Student: What surface does this 92-residue minibinder cover on its target, bacterial 6,7-dimethyl-8-ribityllumazine synthase?

The target sequence is: MKQIAIILSEFNTKVTDGLLLGCKNALFERGVNDSEIKLLKVPGAFELPAAANQLTQLPDIKAVIVLGAIIKGETDHYTYICQAVSYGLMKVTLNSSIPVLFGVLTCPTFELAFNRSEPDDDNNKGYEVGIAAMDMLGI

The starting binder is: SLLFDDDDDGDDLGPEQYEEYLQERLVFSQVVRIARKLARENGKLNYGDYLKPVKKFLKRQNLDPKKYPKVIKHSAKRAIKKYKKAEAKKKQ

This is the structural model for those sequences.
């Protein structure tokens, strides 16, 4: 009945789609069915905190997993965006009665972000936070 | 198979084809992970042990294993390659 929500940033899709697949791998390996996953897409990392705040208030959501990638050199405001997203998501987490998992890569290069988003790797950041979500749920 | 045709990264696909491409990537990655786990546990990849859990996984996800012959074939190759590469590093 209750779902695990995944919020996926659509900025840097070659990286963030890999994070999504790694996250789904983790959830499926822990016995979650695809029908138990709610996917919400947002345009970029800056939209992640507000979306997480909305989903944590829904009665049919039992955990929120946030996936995104912020890569230095694509914006003049790299450090600002990283700080705003991280602080905003921490505020959501502290005010939430359900687990909120931070799966946002902040990397100086595309290659570093891509290396953390290969779907079949254990070091995929999406996989790591998918496992962490299941651990927080006690499954 | 959109994953193993000329468009490896999905750049030229429309939205519906891109979603199918992502589904194939998901199935491929899951099958590779199952095969790698078995190889690590057994010290070798046993075909009989490999196919049963792969088919069970695909059926659990409401997927017909007969629709993914290339995914199953290539996932075994990738898993063996990664396993052999890891074993070679240990011997250096």
């Amino acid at each position: 009945m209750k779902q695990i929500a995944i919020i996926l940033s659509e900025f840097n899709t070659k990286v963030t789609d890999g994070l999504l697949l790694g996250c789904k791998n983790a959830l499926f390996e822990r016995g979650v069915n695809d029908s138990e996953i709610k996917l919400l897409k947002v345009p970029g990392a800056f939209e992640l905190p507000a979306a997480a705040n909305q989903l944590t208030q829904l009665p049919d959501i039992k955990a929120v997993i946030v996936l995104g990638a912020i890569i230095k050199g694509e914006t003049d405001h790299y450090t600002y965006i990283c700080q705003a997203v991280s602080y905003g998501l921490m505020k959501v987490t502290l005010n939430s009665s359900i687990p909120v998992l931070f799966g946002v890569l902040t990397c100086p290069t595309f290659e570093l972000a891509f290396n953390r988003s290969e779907p079949d790797d254990d070091n995929n950041k999406g996989y790591e936070v998918g496992i962490a979500a299941m651990d927080m749920l006690g499954i | 198979s959109l994953l193993f045709d000329d468009d490896d990264d999905g750049d030229d696909l429309g939205p519906e084809q891109y979603e199918e491409y992502l589904q194939e990537r998901l199935v491929f990655s899951q099958v590779v992970r199952i095969a790698r786990k078995l190889a690590r546990e057994n010290g070798k990849l046993n075909y009989g042990d490999y196919l049963k859990p792969v088919k069970k996984f695909l059926k659990r996800q409401n997927l017909d294993p007969k629709k993914y012959p290339k995914v199953i074939k290539h996932s075994a190759k990738r898993a063996i390659k990664k396993y052999k590469k890891a074993e070679a590093k240990k011997k250096q």

Tutor: It covers a helical face with exposed leucine, asparagine and phenylalanine side chains, plus a neighbouring loop rich in aspartate. The binder's helix 1 makes most of the contacts. Every structure and binding outcome here is computed, and none is measured. Each variant is built on the best design so far, the incumbent, and compared with it.

Student: In helix 1, E19 forms a salt bridge with target K41, and V32 rests against target D120. Is the binder worse after E19R+V32K?

Tutor: Yes, it is predicted to bind worse. K32 pairs with target D120, but binder R78 loses its own bridge to that residue, and R19 has no lasting partner. Placing arginine near a target lysine may be unfavorable, though the two mutations cannot be separated.

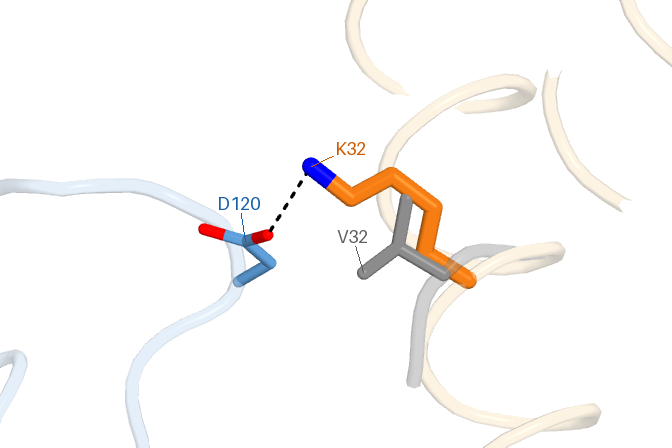
V32K beside target D120, with the old side chain gray, the new one orange and the target's residues blue. Throughout, dashed lines are the polar contacts of just the one model drawn; some don't hold up in repeat predictions, and the text doesn't count them.

Student: Binder S29 hydrogen-bonds to target N25 and touches P119 and D120. Binder R33 bridges to target E29 and D122 and contacts N25, D120 and Y127. Give me a call on S29E+R33I: keep, cut, or indifferent?

Tutor: Cut; predicted binding worsens greatly. No reliable pose emerges, so new contacts are unknown. Adding a negative charge and removing a positive one beside an acidic loop is a plausible cause.

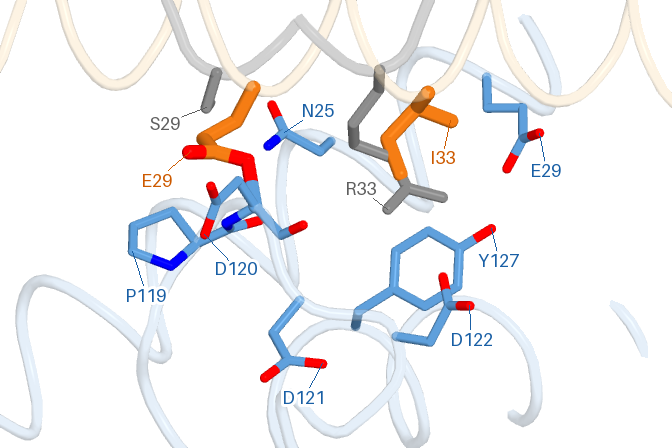
S29E and R33I with target N25, E29, Y127 and loop residues P119 to D122.

Student: Binder D11, in a loop, pairs with target K14, while S29 sits against target N25, P119 and D120. Is D11N+S29E predicted to strengthen or weaken binding?

Tutor: To weaken it severely, again without a trustworthy pose. The shared S29E suggests that glutamate is too large or too negative for that spot, but it never appears alone.

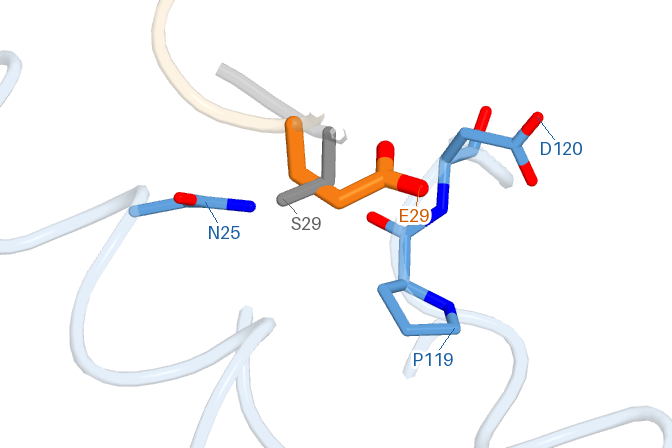
S29E with target N25, P119 and D120.

Student: P65 and K73, in helix 3, have no stable contact with the target. Is P65E+K73V a worse binder?

Tutor: No, it is predicted to bind better and becomes the incumbent. Neither new residue engages the target, although binder R36 gains a salt bridge to target D122. Any benefit is presumably indirect.

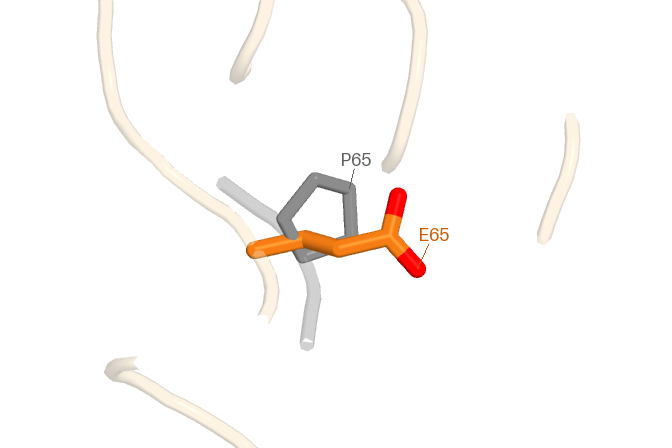
P65E, with no target residue near enough to draw.

Student: R36, in helix 1, now has that bridge and a hydrogen bond to the backbone of target D120. Keep or cut R36H?

Tutor: Indifferent; predicted binding is flat, so R36 stays. Histidine holds neither contact, and binder R78 loses a bridge to target E118. Binder K82 picks up a bond to the target's D120 backbone, which may compensate.

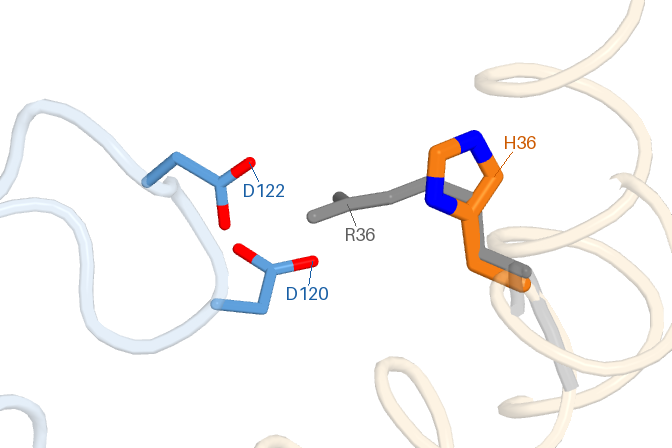
R36H with target D120 and D122.

Student: Binder D11 now only grazes target K14, and F57 in helix 2 lies against target F28. Does D11E+F57P strengthen or weaken binding?

Tutor: It is predicted to weaken it. E11 bridges to target K14, and binder R60 bonds to the target's F28 backbone. However, binder positions 57 and 26 both lose their packing against F28, and binder Q61 loses bonds to the target backbone at V32 and D34. Proline may distort helix 2 as well as removing an aromatic surface.

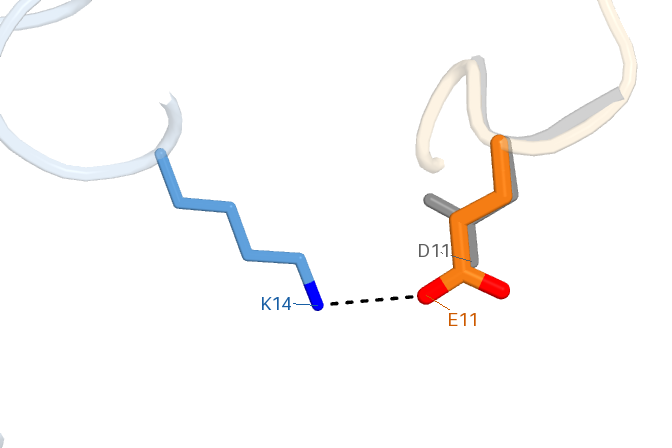
D11E with target K14.

Student: R25 in helix 1 leans on target L21. Is the binder worse after R25Q?

Tutor: Yes, far worse in the prediction. Glutamine hardly reaches L21. Arginine's long hydrocarbon stem probably helps cover that leucine, so a charged residue can matter even without a salt bridge.

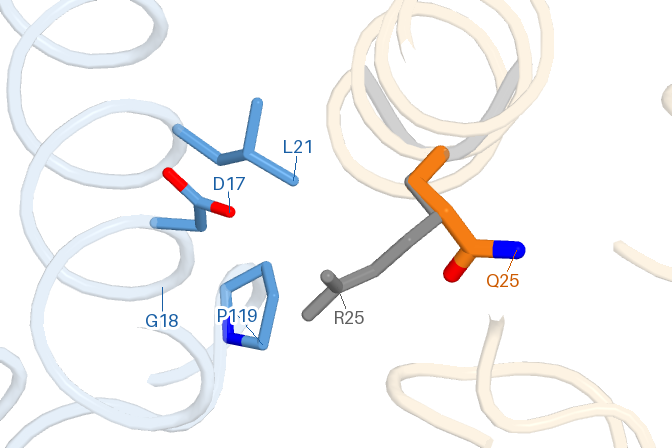
R25Q with target D17, G18, L21 and P119.

Student: Binder R36 holds target D120 and D122, and R78 in helix 3 bridges to target E118 and D120. What is the call on R36Q+R78A?

Tutor: Cut; modelled binding worsens. Neither replacement keeps hold of the target, and less positive charge faces the acidic loop. Since R36H is tolerated, suspicion falls on R78A, though this pair does not isolate it.

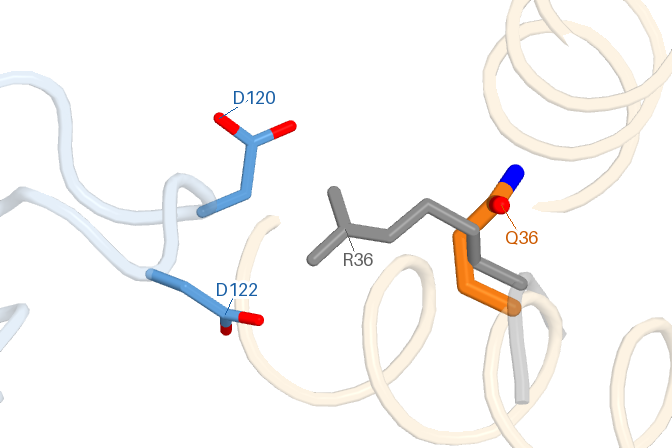
R36Q with target D120 and D122.

Student: In the incumbent, Q30 of helix 1 hydrogen-bonds to target E29. Which way does Q30D move binding?

Tutor: It is predicted to weaken it sharply, leaving no dependable pose. Aspartate replaces a hydrogen-bond donor with a negative charge next to a target glutamate, so repulsion is likely.

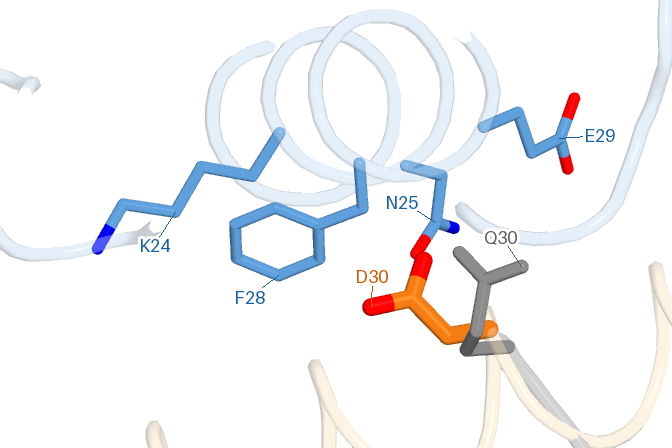
Q30D, laid onto the earlier design's pose, with target K24, N25, F28 and E29.

Student: Q30Y+S75A replaces that same partner of target E29, along with a helix 3 serine that has no regular target contact. Does it bind worse?

Tutor: No, it is predicted to bind better, and both mutations join the incumbent. Y30 lies against target N25, F28 and E29 and makes a backbone hydrogen bond to N25, while A75 stays off the interface. Binder R33 rearranges, trading its bridge to target E29 and bonds to Y127 and the D120 backbone for bonds to N25 and the P119 and D121 backbones. The ring plausibly covers the target helix better, although S75A may contribute.

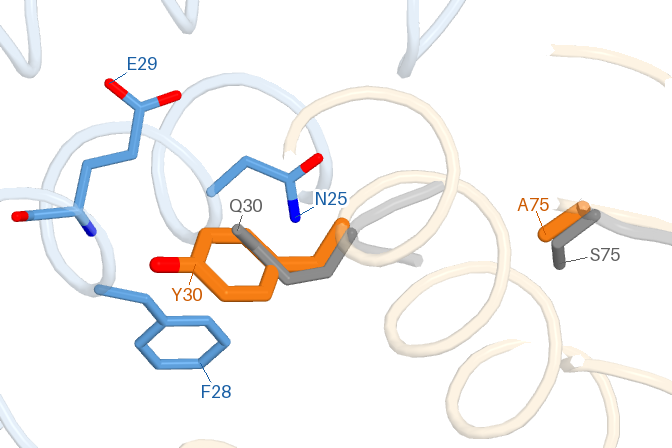
Q30Y and S75A with target N25, F28 and E29.

Student: R60 in helix 2 touches target N33. Is R60K a keep, a cut, or indifferent?

Tutor: Indifferent; computed binding is level, and R60 stays. Lysine still touches N33 and adds a bond to the backbone of target G31, while binder R40 loses a bridge to target D122. Either long, positive side chain seems to serve.

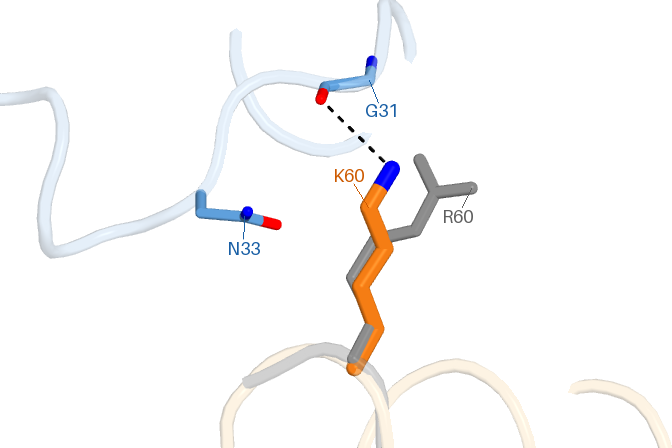
R60K with target G31 and N33.

Student: Binder R33 now bonds to target N25, P119 and D121, bridges to D122, and lies along N25, D120 and Y127. Is R33L expected to strengthen or weaken binding?

Tutor: It is expected to weaken it greatly. Leucine retains the packing but none of the polar links. Binder K37 gains a bridge to target E29, and binder R78 loses its packing against target D120. This site apparently needs arginine's charged, hydrogen-bonding tip.

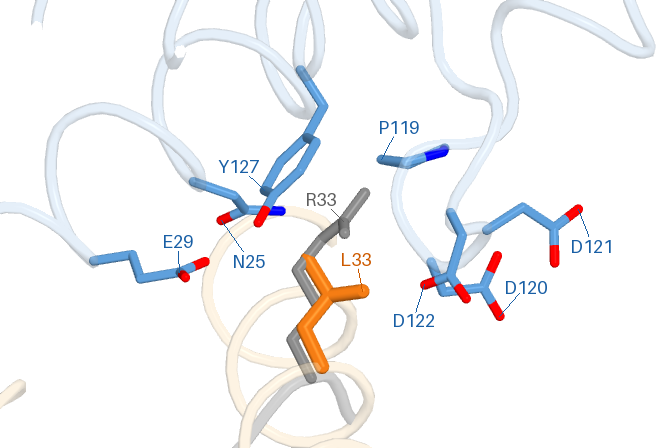
R33L with target N25, E29, Y127 and loop residues P119 to D122.

Student: Binder R36 still reaches the target's D120 backbone and D122. Is the binder worse after R36F?

Tutor: No, it is predicted to bind about the same, so the incumbent stands. Phenylalanine finds no lasting contact, and binder R40 loses its bridge to target D122. As with histidine, R36's contacts look dispensable.

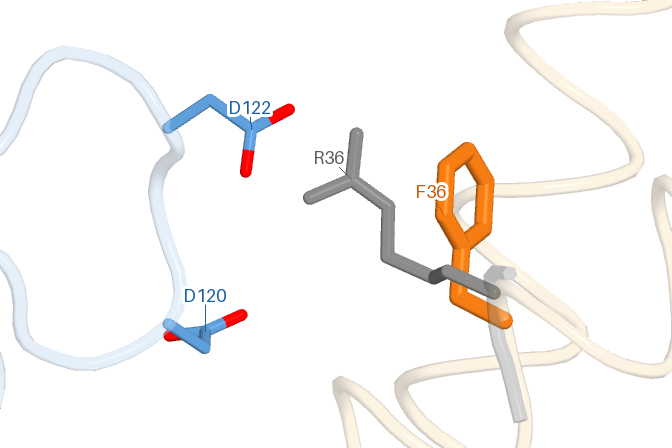
R36F with target D120 and D122.

Student: Binder Y30 covers target N25, F28 and E29. Keep or cut Y30W?

Tutor: Cut; predicted binding falls a long way. Tryptophan touches target N25 and F28 and bonds to N25, but no longer covers E29. Binder R33 shifts back toward target E29 and Y127, losing its bonds to N25 and P119, and binder R40 lets go of target D122. The larger ring probably disturbs the neighbouring network.

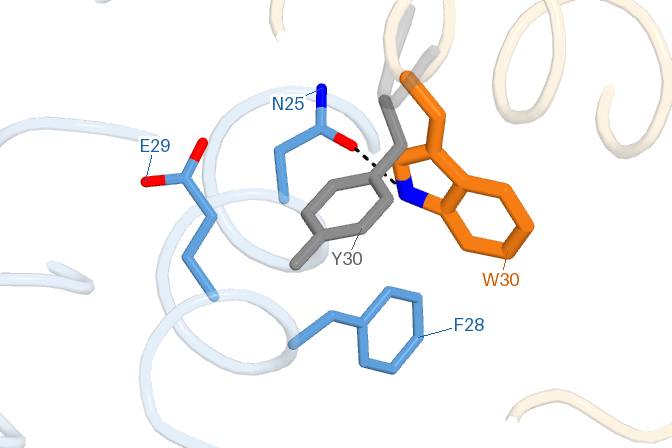
Y30W with target N25, F28 and E29.

Student: Back at binder R25, resting on target L21, does R25E strengthen or weaken binding?

Tutor: It is predicted to weaken it, even though glutamate still lies against L21, so the contacts do not explain the loss. Both glutamate and glutamine give up arginine's length and positive charge, and either property could matter on this acidic surface.

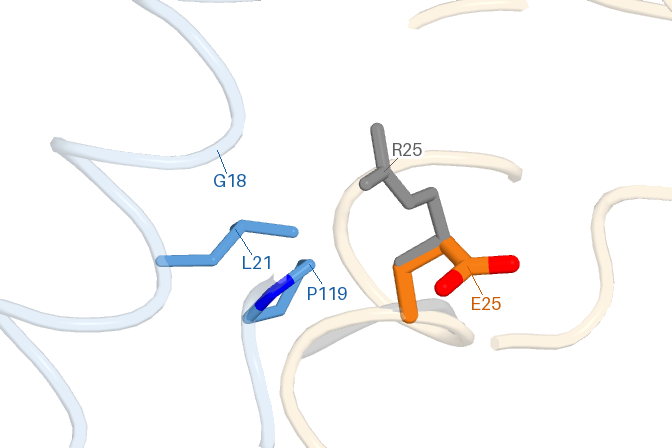
R25E with target G18, L21 and P119.

Student: V31 is in helix 1 but makes no consistent target contact. Is V31L a worse binder?

Tutor: No, predicted binding improves, and this variant becomes the incumbent. L31 does not engage the target either. It might support helix 1 through packing within the binder, but that is conjecture.

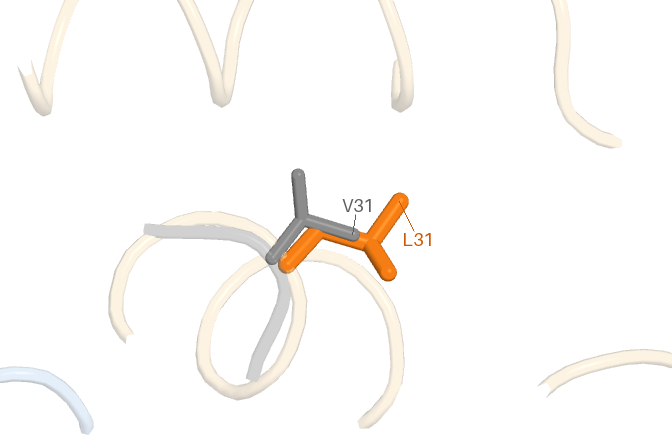
V31L, with no target residue near enough to draw.

Student: L26 in helix 1 nestles among target L21, K24 and F28, and binder R36 bonds to the target's D120 backbone. Your call on L26R+R36L?

Tutor: Cut; modelled binding is much worse. R26 touches the same residues, while L36 has no stable partner. Binder Y30 and R33 lose their bonds to target N25, and R33 also swaps its bond to target P119 for links to E29 and Y127. Since position 36 tolerates other changes, a charge in the hydrophobic patch is the likelier cause, though unproven.

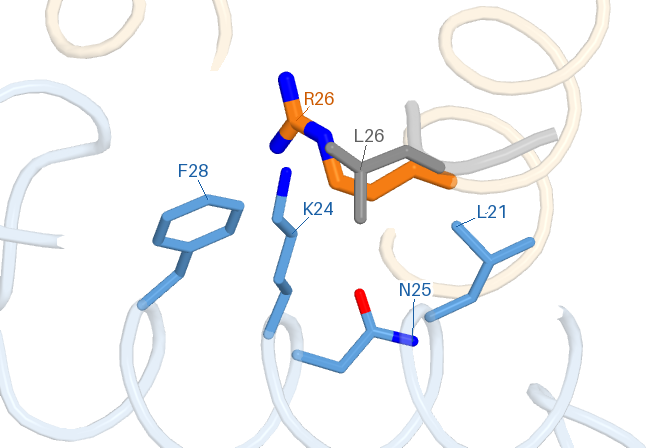
L26R with target L21, K24, N25 and F28.

Student: With L31 in place, binder R33 still ties target N25 and Y127 to the acidic loop. Does R33L strengthen or weaken this incumbent's binding?

Tutor: It is predicted to weaken it. Leucine only rests against target N25 and D120. Binder Y30 loses its backbone bond to N25, and binder Q61 and R78 lose their packing against target F28 and D120, respectively. Again, hydrophobic contact seems unable to replace the polar network.

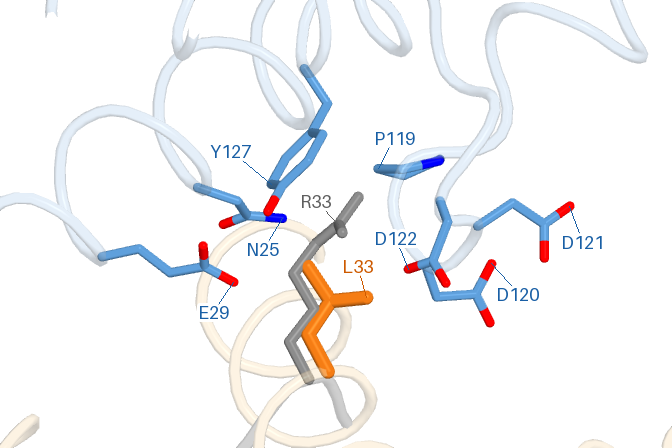
R33L with target N25, E29, Y127 and loop residues P119 to D122.

Student: Binder R36 donates a hydrogen bond to the backbone of target D120. Is the binder worse after R36K?

Tutor: No, predicted binding is about the same, and R36 stays. Lysine makes the same bond, consistent with a permissive position.

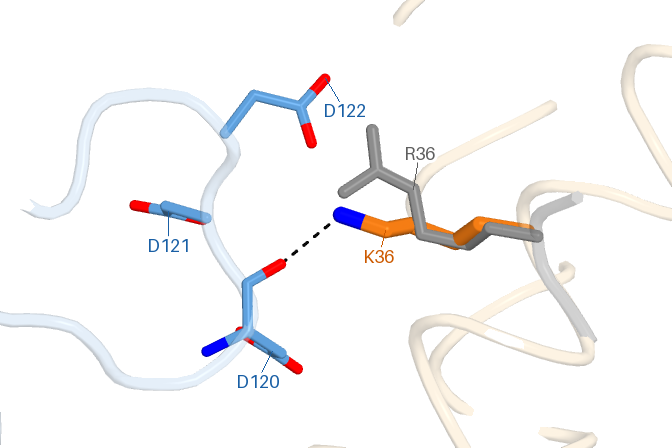
R36K with target D120, D121 and D122.

Student: Which design comes out best overall?

Tutor: The one carrying Q30Y+V31L+P65E+K73V+S75A. It is predicted to bind far better than the start, with a confidently modelled interface. Of its new residues, only Y30 steadily touches the target.

Its sequence is: SLLFDDDDDGDDLGPEQYEEYLQERLVFSYLVRIARKLARENGKLNYGDYLKPVKKFLKRQNLDEKKYPKVIVHAAKRAIKKYKKAEAKKKQ

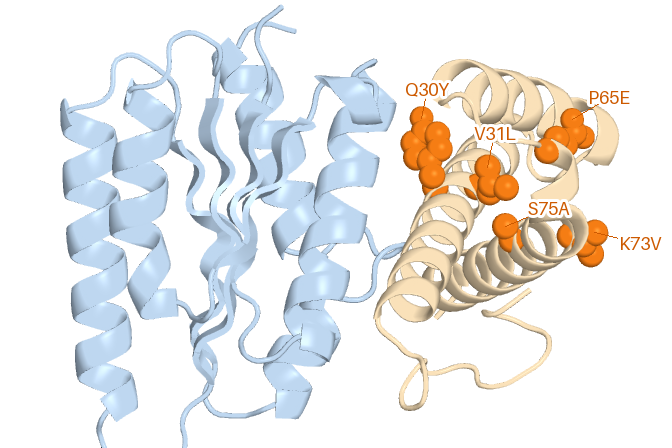
The whole final complex, with the target pale blue, the binder pale orange and side chains that differ from the start as orange spheres.

Student: So what does this target want from a binder?

Tutor: The predictions favor a helix that serves both the target's helical face and its acidic loop. On the face, they favor a long arginine at binder position 25 over target L21, leucine at 26 among target L21, K24 and F28, and tyrosine at 30 across target N25, F28 and E29. Binder F57 and Q61 add cover for F28 from helix 2.

Toward the loop, they favor a small, polar serine at binder position 29 and, most clearly, arginine at 33, linking target N25 to the loop backbone and D122. Binder R40, R78 and K82 supply further positive charge, while binder D11 and E19 pair with target lysines elsewhere. Position 36 accepts varied side chains, position 60 accepts lysine, and residues outside the interface can also help.

The predictions argue against acidic residues at binder positions 25 and 30, glutamine at 25, tryptophan at 30 and a purely hydrophobic residue at 33. Less firmly, because the evidence comes from paired mutations, they also disfavor glutamate at 29, arginine at 19 or 26, proline in helix 2 and the removal of R78.